Student: What surface does this minibinder cover on its target, a phage head morphogenesis domain-containing protein from Hyphomicrobiales?

The target sequence: MEGISQNRTPQAIALDMVGRKNKVTGLRENGLIGLTPAQAQTTLKIRNALLTGDREGLSGYLGMKLRDKRYTAVVEAVRRNGWDAALEAYNKRRTVKVTKAELIATLMADHKSRALMFRADLIAENETLTALRAGRHEGYLQLLESGTVSEDQIERTWDATGDKRTRPDHMAMEGQKVTGLSAPFVAPDGSRLMFPGDTSLGATAKQTIRCRCFERIRIRYIR

The 63-residue starting binder: MTLDEYMEELIREAESYSPLAARFARKHRKNLDRYRPVLPSTPPFTRFVYRILRRRVRRRFGN

Computed backbone of the complex, before any changes:
Amino acid sequence: MEGISQNRTPQAIALDMVGRKNKVTGLRENGLIGLTPAQAQTTLKIRNALLTGDREGLSGYLGMKLRDKRYTAVVEAVRRNGWDAALEAYNKRRTVKVTKAELIATLMADHKSRALMFRADLIAENETLTALRAGRHEGYLQLLESGTVSEDQIERTWDATGDKRTRPDHMAMEGQKVTGLSAPFVAPDGSRLMFPGDTSLGATAKQTIRCRCFERIRIRYIR
Amino acid sequence: MTLDEYMEELIREAESYSPLAARFARKHRKNLDRYRPVLPSTPPFTRFVYRILRRRVRRRFGN
């Protein structure tokens, strides 16, 4: 069986490409990586500025640090001299000439690709940490189920690491201790997490995305 | 298998899907390296993590 593409409607293909939105996190899951709403809005603003030649919008694009720098000169020329002059200068040094529409389409495709790669990095970071944290938690569940330890022997501590990138809410959680595997950690906004990055109890991206905190687990010796 | 060996296998599989999939898998490996001092090294743990990450790569990029 080839896979999912041979008999699909355009709508189903689009959902597979962007994934399904997780209503708790606001992120798309279980599909191809897509743009966030903020990335999509920025993409539309850039496209509209290019189409209209709006100088303020073009200046905004030129100020973006994460843009494709290959287009700096032509966009500066559009802002200064308008599309006709800018396109003439751009095509002068090229074997294959392009129209305004073709150049905008190419620029926008490269912008979307760059945004998708950035999004892919963020998703991978979150999913790697989630997998690691879930694996540790599962290991201790197995110890409980085997009778090797009891719940009152398990101490779990939130470790914010003191990393400068750690959000203030999680710095406030530094050292929070819970006993057993069933008690959640509690963030300052009331969010409940079974471990750093956990969304199973409704914690949103505010408390989970790019979290680098970890859980220290100690088995207490009982005399 | 070690965690490094599992990640090499994941990256090879992802490369067969696309350059973006390969980037995604390599990012997983890079992230794991950051946390290596605080991770268990036992085979059951490393296999568990590998299976989760592989499933995510396959669902997003595999066909």

Tutor: Its second and third helices lie along a helical stretch of the target, roughly Leu116 to Glu138, and it also reaches target Ile33, Arg212 and Phe214. The structures and every effect on binding come from computed models of the complex, with nothing measured.

Student: Taking the start as the current lead, what does p.Lys27His do?

Tutor: Binder Lys27, in helix 2, rests against target Asp121 and Ala124. The mutant is a far poorer predicted binder, with no reliable placement on the target. A short, stiff ring may be a poor substitute for a flexible, positive chain beside an aspartate.

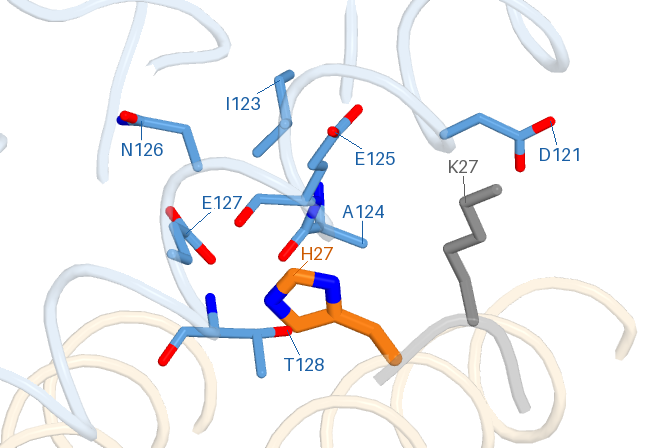
Mutation p.Lys27His overlaid on the earlier pose near target Asp121 and Ala124, with the old side chain gray, the new one orange and target residues blue. Only one of the repeated predictions is pictured each time, with dashes for its possible hydrogen bonds; the description keeps to bonds found in a majority of the models.

Student: And p.Phe45Tyr?

Tutor: In binder helix 3, Phe45 lies over target Leu132, Gly135 and Arg136. Tyrosine underperforms badly in silico. Its binding position is uncertain, so no contacts explain why an added hydroxyl costs so much.

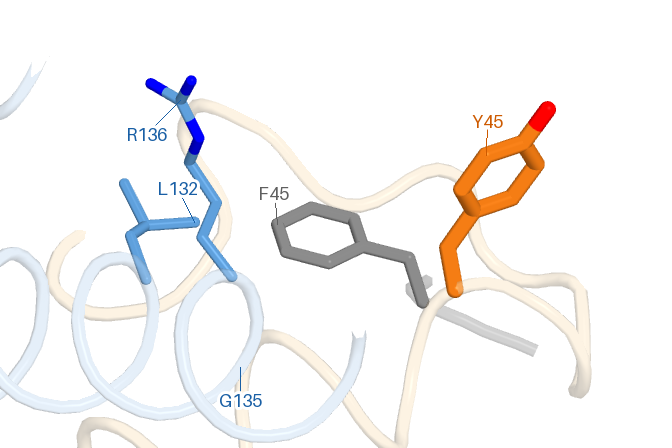
Mutation p.Phe45Tyr on the earlier pose, beside target Leu132, Gly135 and Arg136.

Student: What about p.Arg56Tyr?

Tutor: Arg56, also in binder helix 3, leans on target Glu127. The result is a much poorer predicted binder that finds no convincing fit. Removing a positive charge beside that glutamate is a plausible cause.

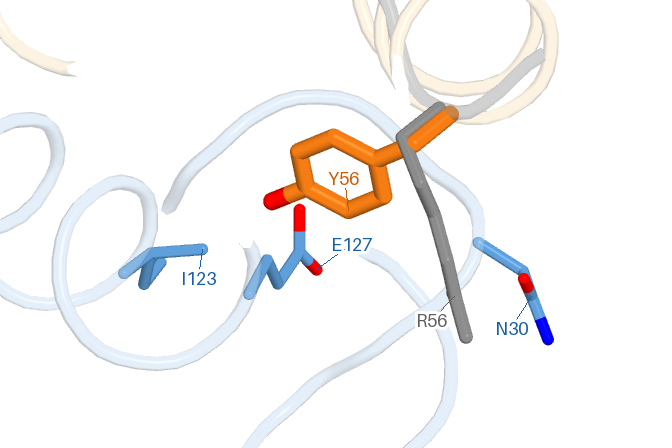
Mutation p.Arg56Tyr superimposed on the earlier pose, with target Asn30, Ile123 and Glu127.

Student: How does p.Tyr35Gln fare?

Tutor: Binder Tyr35, in helix 2, touches target Leu129, Leu132 and Arg212, and hydrogen-bonds to that arginine's backbone. In silico, the mutant underperforms by a wide margin, so the start remains the current lead. No dependable complex emerges; glutamine probably cannot match tyrosine's shape and reach across the leucines.

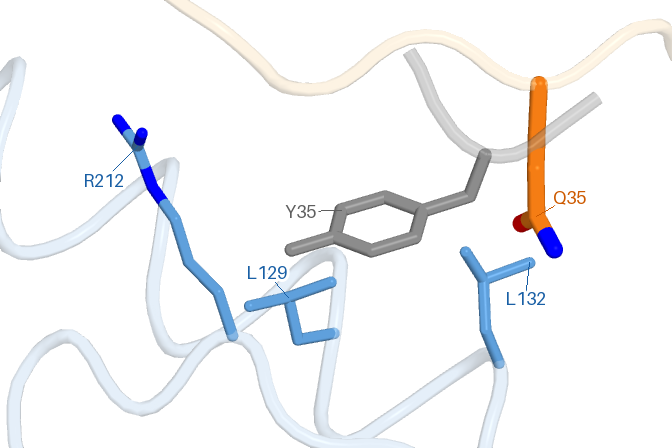
Mutation p.Tyr35Gln set on the earlier pose, among target Leu129, Leu132 and Arg212.

Student: What happens with p.Ile52Tyr?

Tutor: Binder Ile52, in helix 3, sits against target Ala131. This mutant is a better predicted binder and becomes the current lead. Tyr52 keeps that contact, and binder Arg56 gains a salt bridge to target Glu127. Some packing is lost: binder His28 with target Thr128, binder Arg34 with target Arg212, and binder Pro40 with target Arg136. The small alanine may leave room for a broad ring, though the salt bridge could also contribute.

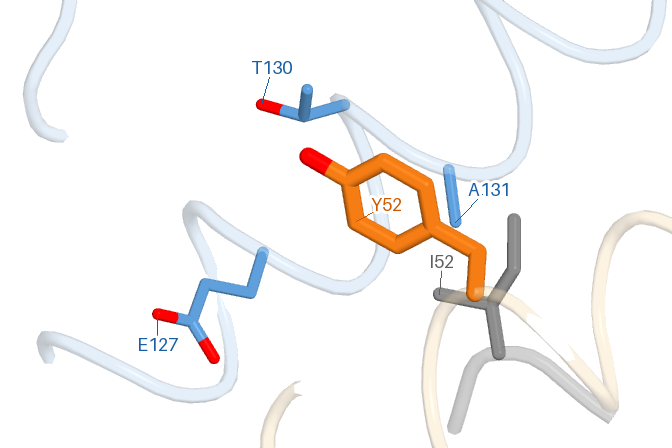
Mutation p.Ile52Tyr, with target Glu127, Thr130 and Ala131.

Student: With Tyr52 carried forward, what does p.Leu39Gly do?

Tutor: Leu39, in the loop between binder helices 2 and 3, touches target Leu132. Glycine makes a far poorer predicted binder, whose placement is unresolved. It removes a hydrophobic side chain and probably loosens the loop as well.

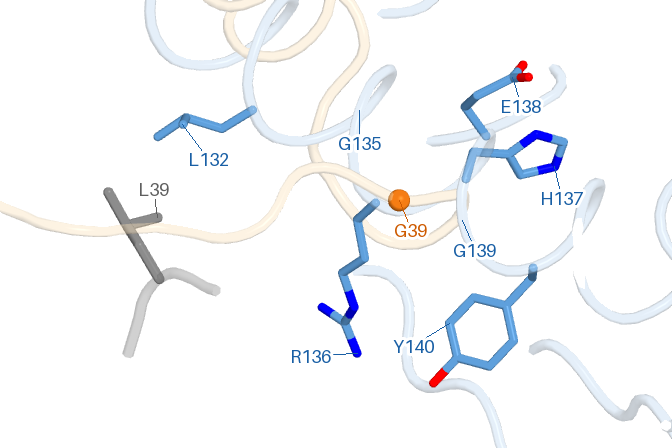
Mutation p.Leu39Gly overlaid on the earlier pose, near target Leu132, Gly135 and Arg136.

Student: And p.Leu53Ala?

Tutor: Binder Leu53, in helix 3, shares target Ala131 with its neighbor. The mutant underperforms severely in silico, and its modelled position cannot be trusted. An alanine facing another alanine likely leaves a gap that leucine fills.

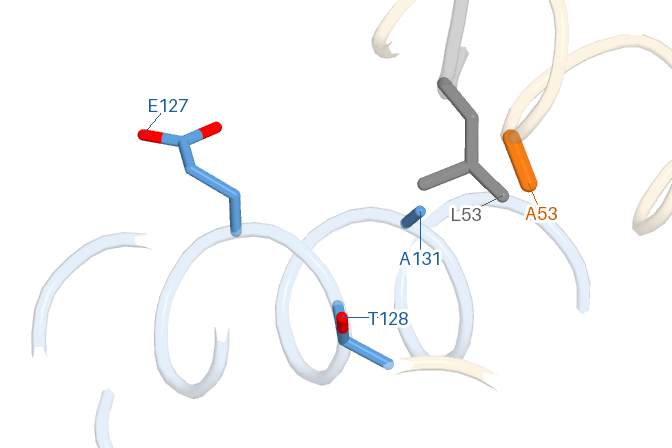
Mutation p.Leu53Ala, with target Glu127, Thr128 and Ala131.

Student: What comes of p.Leu32Phe?

Tutor: From binder helix 2, Leu32 contacts target Thr128 and Leu132. Phenylalanine gives a much poorer predicted binder than the current lead. The ring still meets Leu132 but loses Thr128, suggesting that this spot needs the proper shape as well as hydrophobicity.

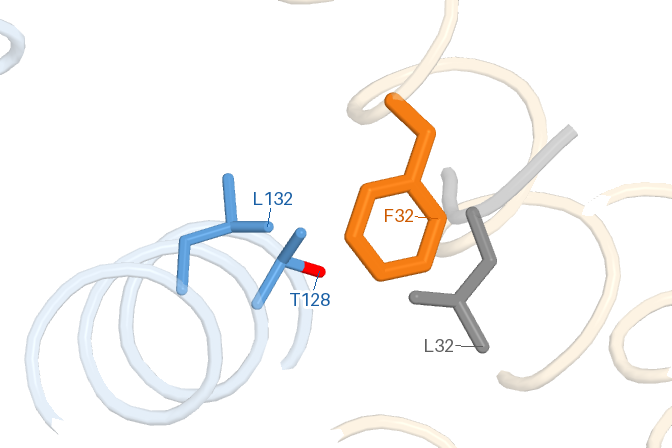
Mutation p.Leu32Phe beside target Thr128 and Leu132.

Student: How about p.Tyr35Phe?

Tutor: In the current lead, binder Tyr35 rests on target Leu129 and Leu132. The mutant underperforms heavily in silico, with no well-defined binding position. A ring alone is apparently insufficient. The hydroxyl seems to matter, but it has no steady hydrogen bond to the target in this lead, so the contacts do not say why.

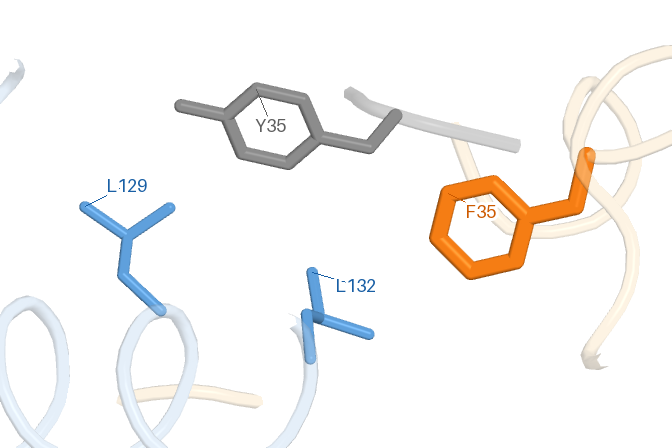
Mutation p.Tyr35Phe on the earlier pose, with target Leu129 and Leu132.

Student: What does p.Arg23Ser change?

Tutor: Binder Arg23, in helix 2, lies along target Met117 and forms a salt bridge with target Asp121. With serine, the design is a far poorer predicted binder and lacks a credible docking position. Being short and neutral, serine presumably supplies neither the packing nor the charge pairing.

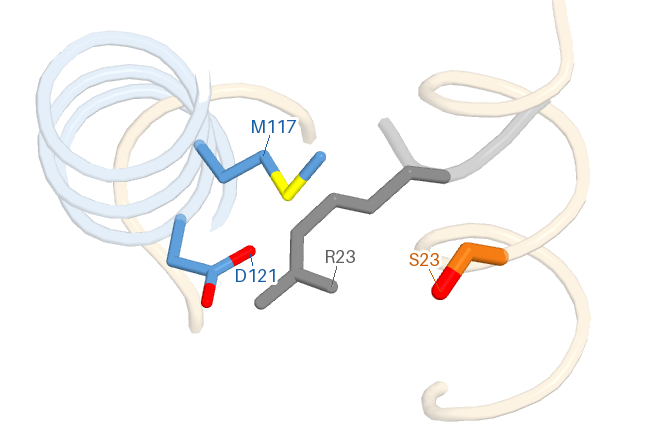
Mutation p.Arg23Ser superimposed on the earlier pose, near target Met117 and Asp121.

Student: And p.Tyr35Glu?

Tutor: This replaces the binder ring lying on target Leu129 and Leu132. It underperforms the current lead greatly in silico, leaving the arrangement of the complex in doubt. A carboxylate likely suits those leucines poorly. Given the glutamine and phenylalanine results too, the position seems to need the whole tyrosine.

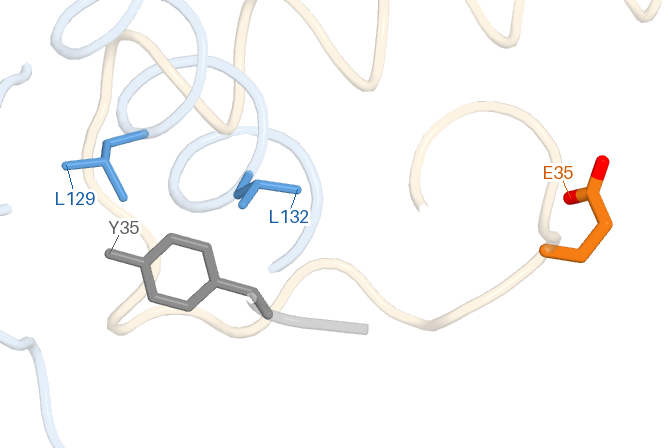
Mutation p.Tyr35Glu set on the earlier pose, beside target Leu129 and Leu132.

Student: How does p.His28Ser compare?

Tutor: Binder His28, in helix 2, contacts target Ala124 and Glu127 and hydrogen-bonds to target Thr128. The mutant is a poorer predicted binder. Ser28 only grazes Ala124 and Thr128, and the hydrogen bond is gone. Binder Leu20 picks up target Ala120, and binder Phe24 and Leu53 reach Glu127, but that apparently does not compensate for serine's short reach.

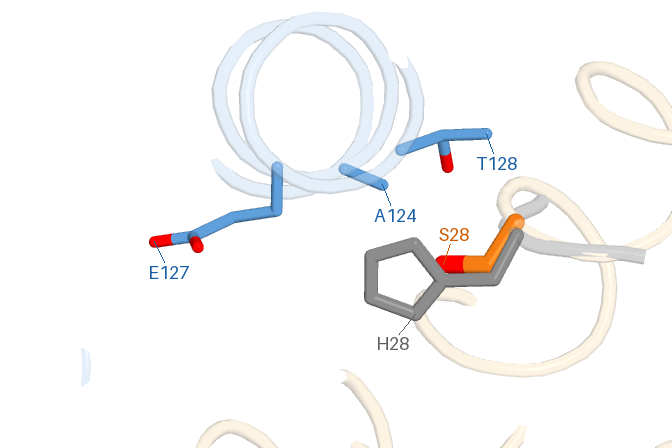
Mutation p.His28Ser, with target Ala124, Glu127 and Thr128.

Student: What about p.Asn31Lys?

Tutor: A turn further along the binder helix, Asn31 touches target Glu125 and Thr128 and hydrogen-bonds to the latter. Lysine underperforms in silico. It touches both residues and adds target Leu129, yet loses the hydrogen bond. A well-placed polar partner for Thr128 seems to be worth more than extra contact.

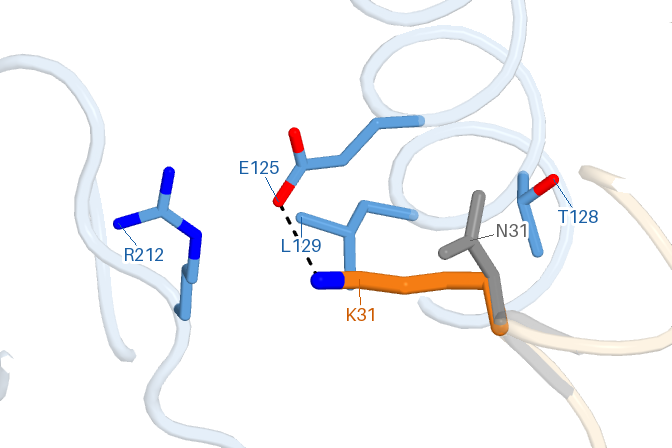
Mutation p.Asn31Lys, with the old binder overlaid on the new pose near target Glu125, Thr128, Leu129 and Arg212.

Student: And p.Ser41Phe?

Tutor: Ser41, in the binder loop, has no consistent contact with the target. The mutant outperforms the current lead in silico and takes its place. Phe41 settles against target Leu132, binder Leu39 gains target Arg136 and Phe214, and binder Leu20 gains target Ala120. The ring probably extends the hydrophobic cluster around Leu132 and helps seat the loop.

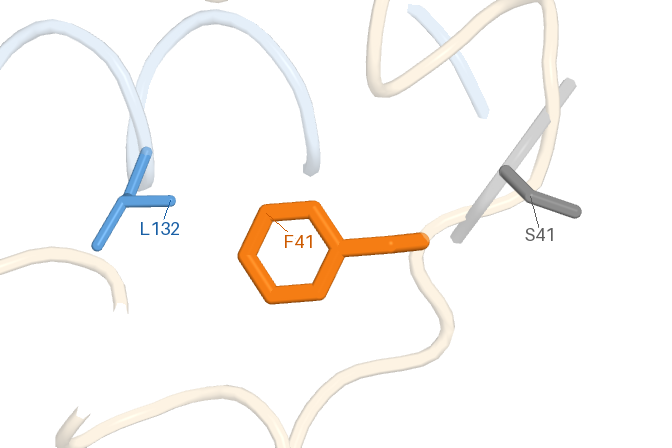
Mutation p.Ser41Phe beside target Leu132.

Student: With Tyr52 and Phe41 in place, what does p.Phe45Asp do?

Tutor: Binder Phe45 still covers target Leu132, Gly135 and Arg136. The mutant is about level in silico, so the current lead stays. Asp45 merely brushes target Gln142, and the binder shifts. Its Tyr35 gains hydrogen bonds to target Glu125 and Arg212, and its Pro40 meets target Arg216. Meanwhile its Tyr35 and Phe41 leave Leu132, and its Asn31 loses the hydrogen bond to target Thr128. These gains and losses may cancel. Why aspartate is tolerated when tyrosine is not remains unclear, and the two mutations sit in different leads.

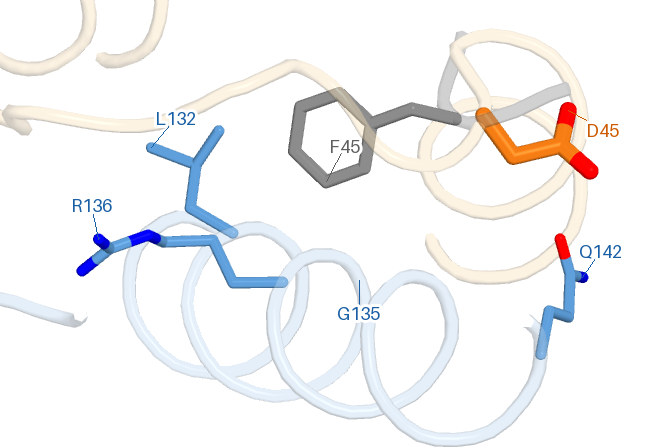
Mutation p.Phe45Asp, with target Leu132, Gly135, Arg136 and Gln142.

Student: Which design ranks highest overall?

Tutor: The one carrying p.Ile52Tyr and p.Ser41Phe. It is a far better predicted binder than the start, and its interface is modelled with confidence.

Its sequence: MTLDEYMEELIREAESYSPLAARFARKHRKNLDRYRPVLPFTPPFTRFVYRYLRRRVRRRFGN

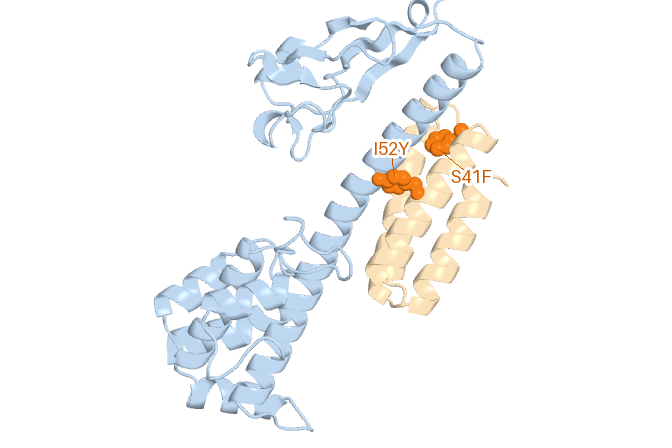
The whole final complex, with the target pale blue, the binder pale orange and the side chains from p.Ser41Phe and p.Ile52Tyr as orange spheres.

Student: So what does this target want from a binder?

Tutor: The predictions favor closely fitted hydrophobic cover over target Leu129, Ala131 and Leu132. On the binder, that means leucines at 32, 39 and 53, tyrosines at 35 and 52, and phenylalanine at 41. Phenylalanine also serves at 45, though the evidence there is mixed.

They also favor matched polar partners: binder His28 and Asn31 hydrogen-bonding to target Thr128, and long, positive side chains near the target's acids, with binder Arg23 and Lys27 at target Asp121 and binder Arg56 at target Glu127.

They disfavor giving up those charges or hydrogen bonds, trimming binder Leu39 or Leu53, and assuming that similar residues are interchangeable: phenylalanine at 32 or 35 and tyrosine at 45 each carry a large predicted cost.